Researcher: The target is methylated-DNA--[protein]-cysteine S-methyltransferase, and the binder is a nanobody.

Target sequence: MKAQLLTMSTPDGPFTIIARDGVVLASGWTAVPGELTGQIHPGLLPGEYETVPRLGAVSEAVAEFYAGNPAPAMQVPVLQKSGPFRGHAWDMLRTVAPGHPVTYTEYAELSGNVKAVRAAASACAFNAAALFVPCHRVIRSDGSLGGFRWGLAIKESLLARERQQALLPSAPG

Starting design: QVQLVETGGGLVQPGGSLRLSCTASGFDFSDYSMTWYRQAPGKQRELVAVISHNGRLKNYTDSVRGRFTISRDNTKNMVYLQMNSLKPEDTAVYYCNVGPDSSWGQGTQVTVSS

This is the structural model for those sequences.
Amino acid sequence: MKAQLLTMSTPDGPFTIIARDGVVLASGWTAVPGELTGQIHPGLLPGEYETVPRLGAVSEAVAEFYAGNPAPAMQVPVLQKSGPFRGHAWDMLRTVAPGHPVTYTEYAELSGNVKAVRAAASACAFNAAALFVPCHRVIRSDGSLGGFRWGLAIKESLLARERQQALLPSAPG
Amino acid sequence: QVQLVETGGGLVQPGGSLRLSCTASGFDFSDYSMTWYRQAPGKQRELVAVISHNGRLKNYTDSVRGRFTISRDNTKNMVYLQMNSLKPEDTAVYYCNVGPDSSWGQGTQVTVSS
Repeated sequence: MKAQLLTMSTPDGPFTIIARDGVVLASGWTAVPGELTGQIHPGLLPGEYETVPRLGAVSEAVAEFYAGNPAPAMQVPVLQKSGPFRGHAWDMLRTVAPGHPVTYTEYAELSGNVKAVRAAASACAFNAAALFVPCHRVIRSDGSLGGFRWGLAIKESLLARERQQALLPSAPG
Repeated sequence: QVQLVETGGGLVQPGGSLRLSCTASGFDFSDYSMTWYRQAPGKQRELVAVISHNGRLKNYTDSVRGRFTISRDNTKNMVYLQMNSLKPEDTAVYYCNVGPDSSWGQGTQVTVSS
């Protein structure tokens, strides 16, 4: 199965996307595709890759996010494979609104129950589709960032952008 | 065993409203978060809304935020979805669910067309 690979420049550095038929399999702030392929479940791992100059709605959603419009990224199809809890927890992340991050405890409560904090944190750590599955929107209860595979500077940058946009009145519908 | 029964679907014009209900049994309802999912023909099932076990935390997918309201009644083992300002793209079968358990009910059809 052949996948498309794109690295694009962003204010947070190079961002690489691996997608198949418009469905994101992995993404992150790196210029090194090997850092993404290791996150893809073996059952989804592409056999071949084609470097492309754009990915249609997928790459446009990234550009829109950095232009101040985070909504299109949540409409991009994503495919990740794991156990039923982690899959459910990833779905839950896509309901966390930009500018309104949740704590790890709140995320665990939403994903099932409060006792699942370690499993919820693990879902964030094993998220292969950064930005499209917004694990950066989960923070510690004291307001500190916690962890982020792509570095805390990038996590802080993403949260700050989303906070800024949540303070502005929405003009486009 | 877990049983989930969805009701309240129907045919409605754009801009209209519907209230979906889900009756849950076979587990300690007040211990778990509850979700609504929907599936349109030819599309993947998508999470629509979630409510925590005590009702204090609620989240929604972006496409329904501000239009749909999830709620629950732990004394009746019921979860609800109030759907306002309905659009044709809301047309789908709606399912309630109890976290990552793969038990699904029959769902209830919502059709929004003029």

How does the design sit?

Modeller: Numbering sequentially along each chain, Ser33 in the binder's CDR1 hydrogen-bonds to the backbone of target Leu110 and Gly112, where a helix gives way to a loop. In CDR2, Val50, Leu57 and Asn59 cover the target's helical Met92, Thr95, Glu106, Glu109 and Leu110, while CDR3's Pro100 meets target Pro84, Phe85 and His88. Framework residues Tyr37, Leu47 and Arg65 also make contact. All structures and binding outcomes here are computed, not measured.

Researcher: What does the first step, Tyr32Phe, Asn59Tyr and Gly99Ser, do?

Modeller: It is predicted to weaken binding greatly. Asn59 lay against target Thr95, while Tyr32 and Gly99 only grazed the target. No reliable pose emerges, and the three mutations' effects cannot be separated.

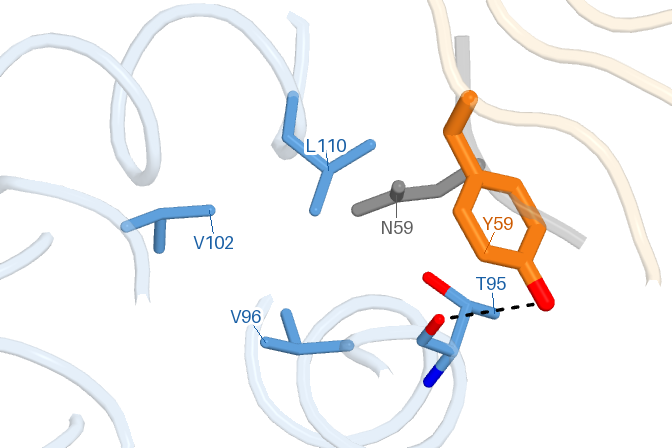
Asn59Tyr near target Thr95 and Val96, with the old side chain gray, the new one orange and target residues blue. The close-ups each come from a single predicted structure, whose polar contacts are dashed; the discussion ignores those that don't recur across predictions.

Researcher: And Thr35Ser on the starting design?

Modeller: The modelled interaction gets much stronger, making this the best design so far. Losing a methyl group, this CDR1 residue still brushes target His88 but leaves Met92. Elsewhere, binder Tyr32, Leu47 and Ser52 gain contacts with target Asn113, Thr95 and Glu109 respectively, while binder Pro100 leaves target His88. The smaller side chain may let the nanobody settle differently.

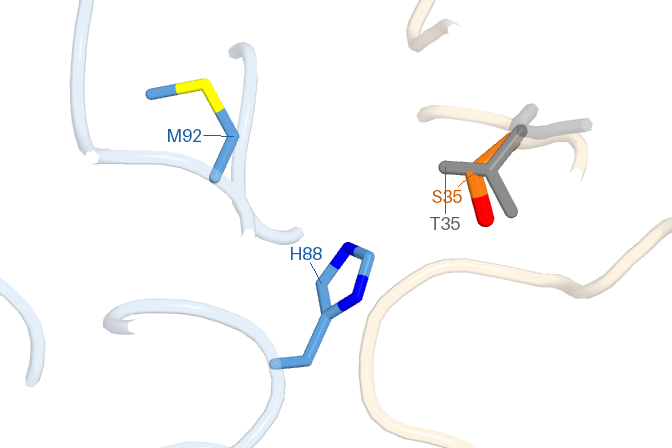
Thr35Ser beside target His88 and Met92.

Researcher: Keeping Ser35, what about Ser33Gly, Val50Ile and Leu57Arg?

Modeller: That is a far poorer predicted binder, with no dependable placement. Ser33 bonded to the target backbone, and Val50 and Leu57 both gave target Leu110 hydrophobic partners. Disturbing any of them could be responsible.

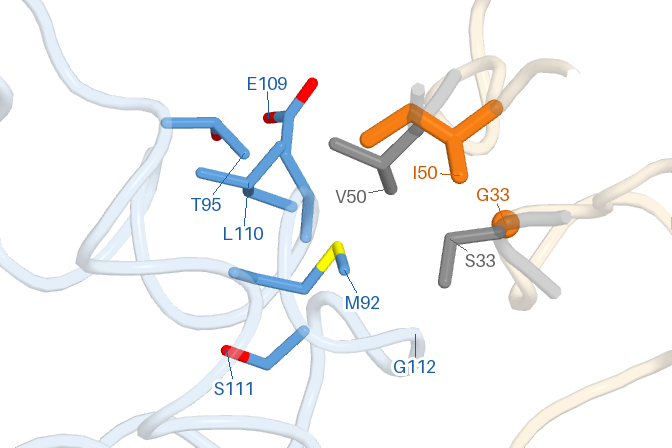
Ser33Gly and Val50Ile with target Met92, Leu110 and Gly112.

Researcher: Ser33Met alone?

Modeller: It is predicted to be severely damaging, and the pose becomes uncertain. Methionine lacks the hydroxyl that bonded to the target backbone, and is probably too long for the space beside target Leu110 and Gly112.

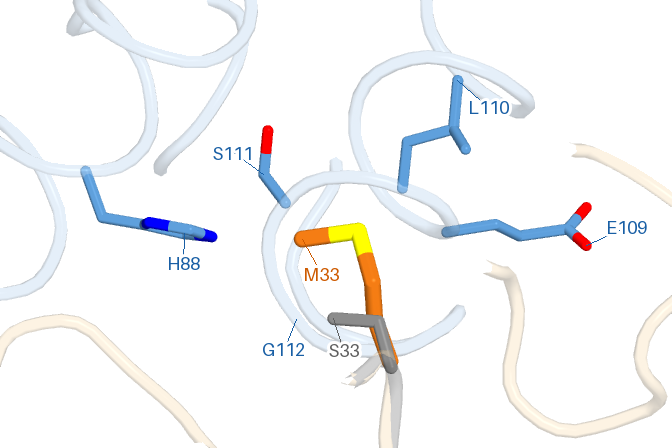
Ser33Met, laid onto the earlier pose, near target Leu110 and Gly112.

Researcher: What about Ser33Ala, Ser35Thr and Lys58Thr?

Modeller: The modelled interaction gets weaker. Ala33 keeps the backbone-to-backbone bond with target Gly112 but loses serine's side-chain bonds. Thr35 undoes the earlier mutation, and Thr58 gives up a faint contact with target Leu110. Binder Asn59 also loses a hydrogen bond to target Thr95, and binder Ser52 and Ser102 come away from target Glu109 and Pro84. No one mutation can be singled out.

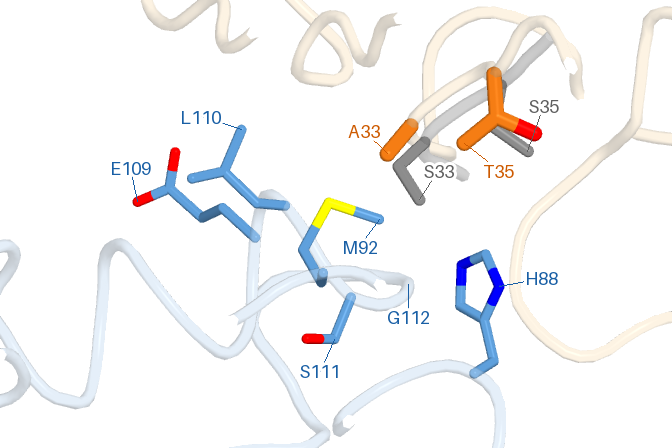
Ser33Ala and Ser35Thr with target His88, Met92, Leu110 and Gly112.

Researcher: How does Asn59Val fare?

Modeller: It is predicted to weaken binding sharply, leaving no trustworthy pose. In the best design so far, Asn59 hydrogen-bonds to both the backbone and side chain of target Thr95. Valine's side chain can do neither, which may explain the loss.

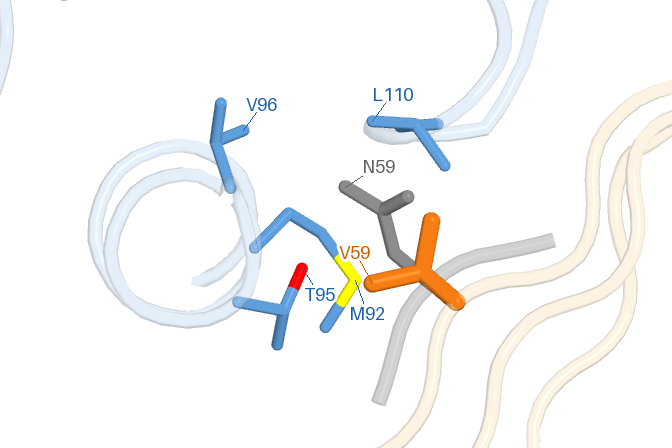
Asn59Val beside target Met92 and Thr95.

Researcher: And Ser33Asn?

Modeller: This is a much poorer predicted binder, and it cannot be placed reliably. Asparagine can donate hydrogen bonds as serine does, so polarity alone seems insufficient against the target backbone. Size probably matters too.

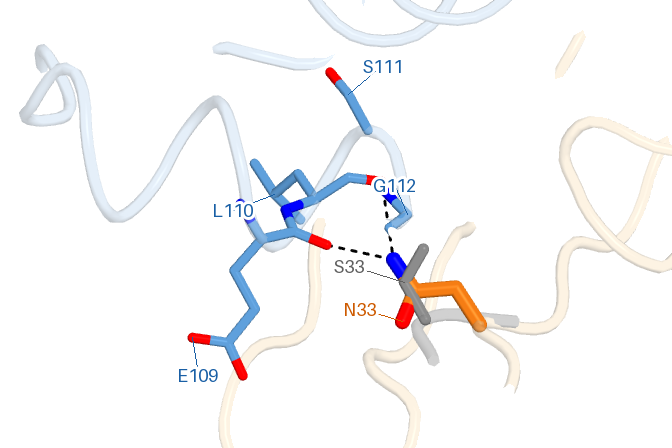
Ser33Asn near target Leu110, Ser111 and Gly112.

Researcher: What happens with Ser33His, Ser52Lys and Leu57Ile?

Modeller: The modelled interaction gets far weaker, with no convincing pose. Two serines that sat against target Leu110 and Glu109 become bulky, and the leucine covering the same helix changes shape. This step cannot apportion the damage.

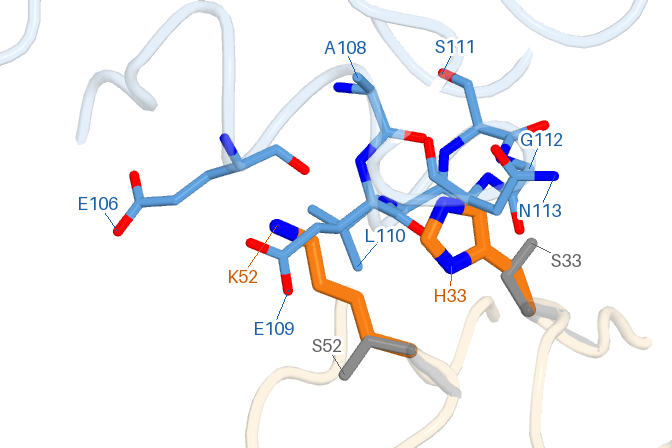
Ser33His and Ser52Lys, laid onto the earlier pose, with target Glu109, Leu110 and Gly112.

Researcher: Ser33Gly by itself?

Modeller: It is predicted to weaken binding. Glycine preserves the backbone bond to target Gly112 but loses serine's side-chain bonds and packing. A new contact between binder His53 and target Val114 does not compensate. Being small seems to preserve the pose without replacing the hydroxyl.

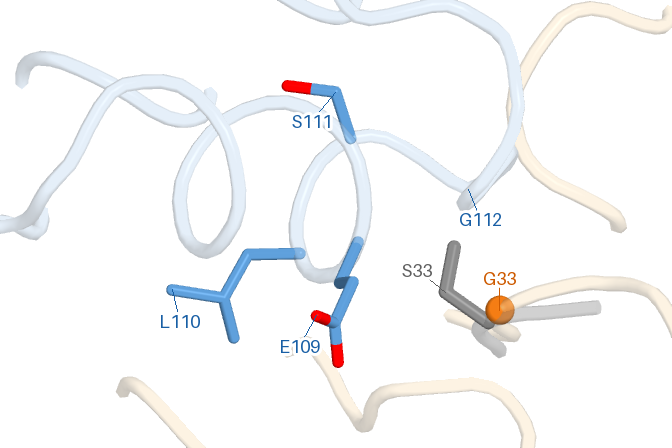
Ser33Gly beside target Leu110 and Gly112.

Researcher: And Ser52Lys by itself?

Modeller: It is predicted to be highly damaging. Ser52 in CDR2 rested against target Glu109, so a positive charge might look complementary, yet no reliable pose results. Lysine may simply be too long here.

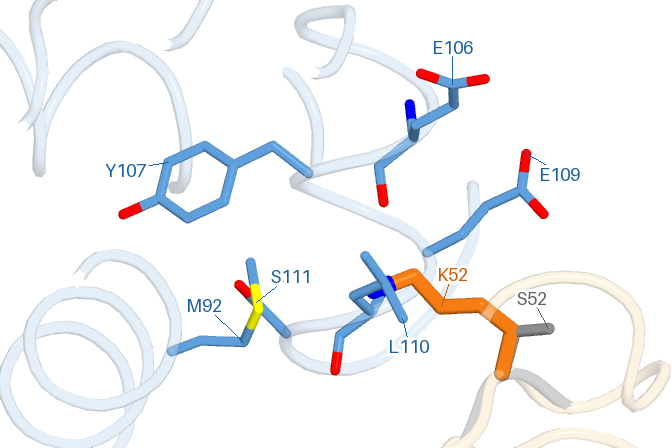
Ser52Lys, laid onto the earlier pose, near target Glu106, Glu109 and Leu110.

Researcher: What about Tyr32Asn, Ser52Asn and Ser102Ile?

Modeller: Together they are predicted to strengthen binding, and all three join Ser35 in the best design so far. Asn32 replaces packing with a hydrogen bond to target Asn113, and Asn52 adds one to target Glu109. In CDR3, the larger, nonpolar Ile102 reaches target His88 as well as Pro84. Binder Pro100 trades target Phe85 for Gly112. Each mutation plausibly helps, but none is isolated.

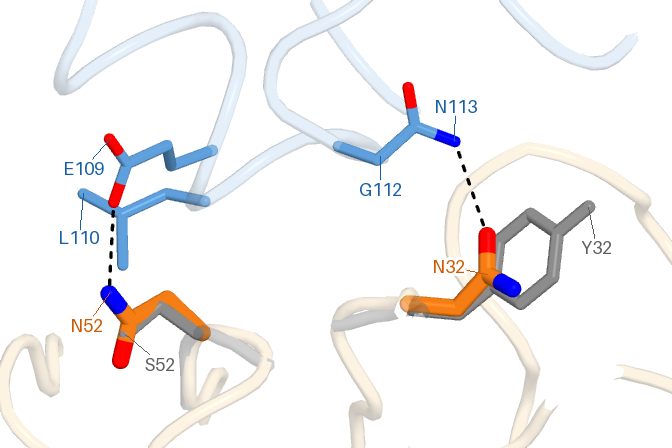
Ser52Asn and Tyr32Asn with target Glu109 and Asn113.

Researcher: From there, His53Asn?

Modeller: It is predicted to be tolerated, with binding about unchanged, so His53 stays. This CDR2 histidine only skims target Glu109 and Val114, and asparagine skims just the glutamate, so little seems at stake.

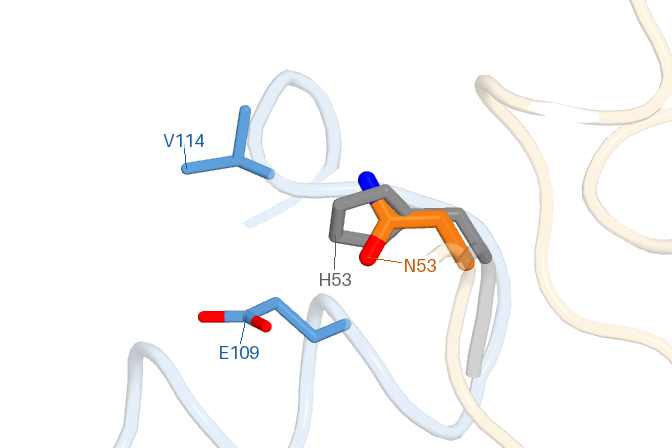
His53Asn near target Glu109 and Val114.

Researcher: Ser33Tyr?

Modeller: The modelled interaction gets much weaker, and no pose is credible. An aromatic ring probably cannot fit where serine tucks against target Leu110 and Gly112, and its hydroxyl would sit too far out to substitute.

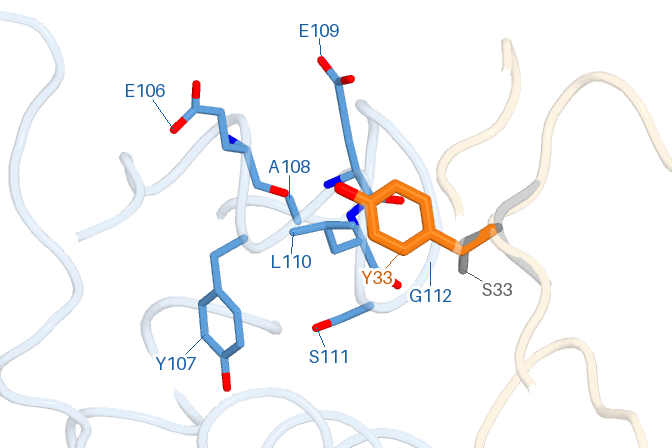
Ser33Tyr, laid onto the earlier pose, with target Glu109, Leu110 and Gly112.

Researcher: And Ser33Pro?

Modeller: That is a far poorer predicted binder. Proline still lies against target Leu110 and Gly112, but has neither a hydroxyl nor a backbone NH, and the hydrogen bonds there vanish. Binder Asn32 and Asn59 also lose bonds to target Asn113 and Thr95. Packing alone appears inadequate.

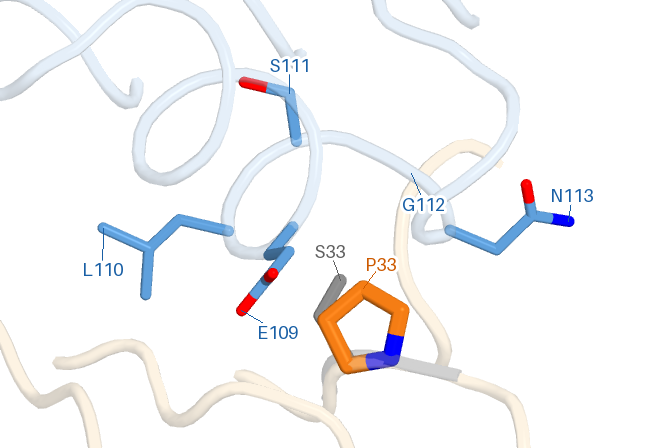
Ser33Pro beside target Leu110, Gly112 and Asn113.

Researcher: What does His53Leu do?

Modeller: It is predicted to be damaging. Leucine sits more closely on target Glu109 than histidine did. A nonpolar group against a carboxylate may cost hydration, which would fit polar asparagine being tolerated.

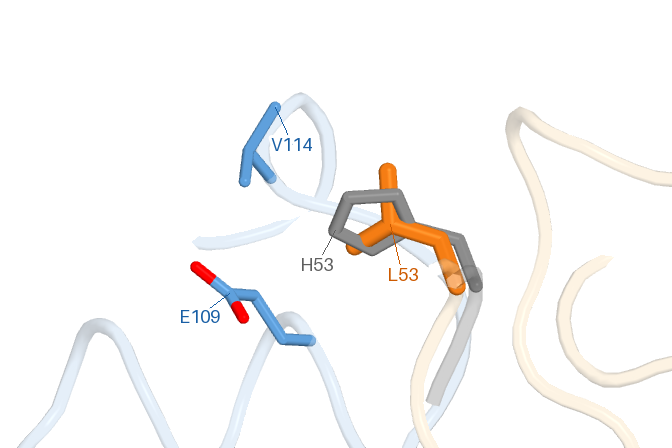
His53Leu near target Glu109 and Val114.

Researcher: How about Gly99Ser alone?

Modeller: It is predicted to be advantageous, and joins the best design so far. Glycine made only glancing contacts, whereas serine hydrogen-bonds to the backbone of target Ser111, perhaps steadying CDR3. Binder Pro100 gains contacts with target Phe85 and Asn113, and binder Ile102 also reaches that phenylalanine. This mutation was in the damaging first step, so a losing combination can include a change that helps in another setting.

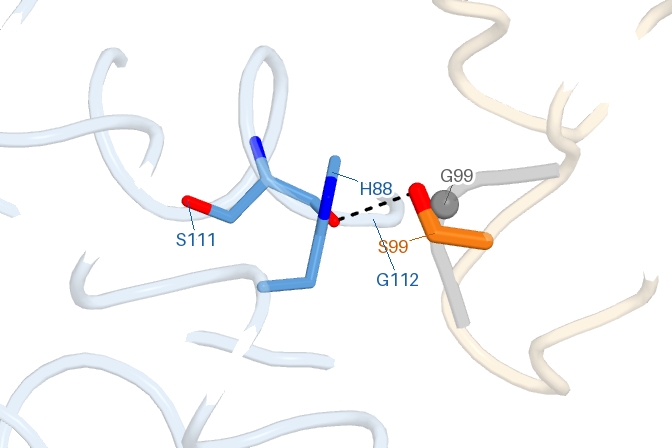
Gly99Ser with target His88, Ser111 and Gly112.

Researcher: And Leu57Ile on that design?

Modeller: The modelled interaction gets weaker, so Leu57 stays. Both side chains rest on target Glu106 and Leu110, and the contacts do not explain the difference.

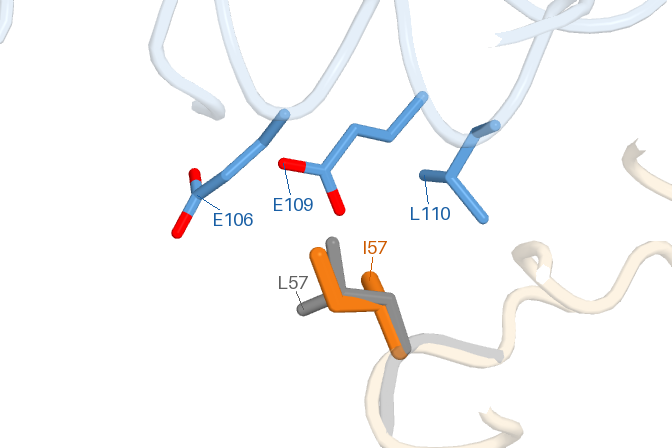
Leu57Ile beside target Glu106, Glu109 and Leu110.

Researcher: Which design is best overall?

Modeller: The one carrying Tyr32Asn, Thr35Ser, Ser52Asn, Gly99Ser and Ser102Ile. It is a far better predicted binder than the start, with a confidently modelled interface.

Final design: QVQLVETGGGLVQPGGSLRLSCTASGFDFSDNSMSWYRQAPGKQRELVAVINHNGRLKNYTDSVRGRFTISRDNTKNMVYLQMNSLKPEDTAVYYCNVSPDISWGQGTQVTVSS

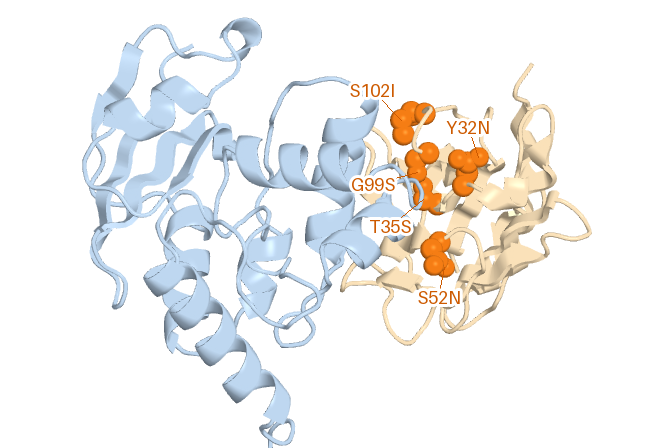
The final complex, with the target pale blue, the binder pale orange and side chains that differ from the start as orange spheres.

Researcher: What does this target want from a binder?

Modeller: The predictions favor small hydrogen-bonding side chains facing the target backbone from Leu110 to Gly112, namely binder Ser33 and Ser99, along with serine over threonine at binder position 35. On the target's helices, they favor binder Asn59 bonding to target Thr95, and hydrophobic binder Leu47, Val50 and Leu57 covering target Met92 and Leu110. Framework Tyr37 bonds to target His88 and Asp91, framework Arg65 to the backbone of target Thr95, and binder Pro100 covers target Phe85. Binder Asn32, Asn52 and Ile102 are favored as a group. In the binder, the predictions argue against replacing Ser33, and against lysine at 52, leucine at 53, isoleucine at 57 and valine at 59.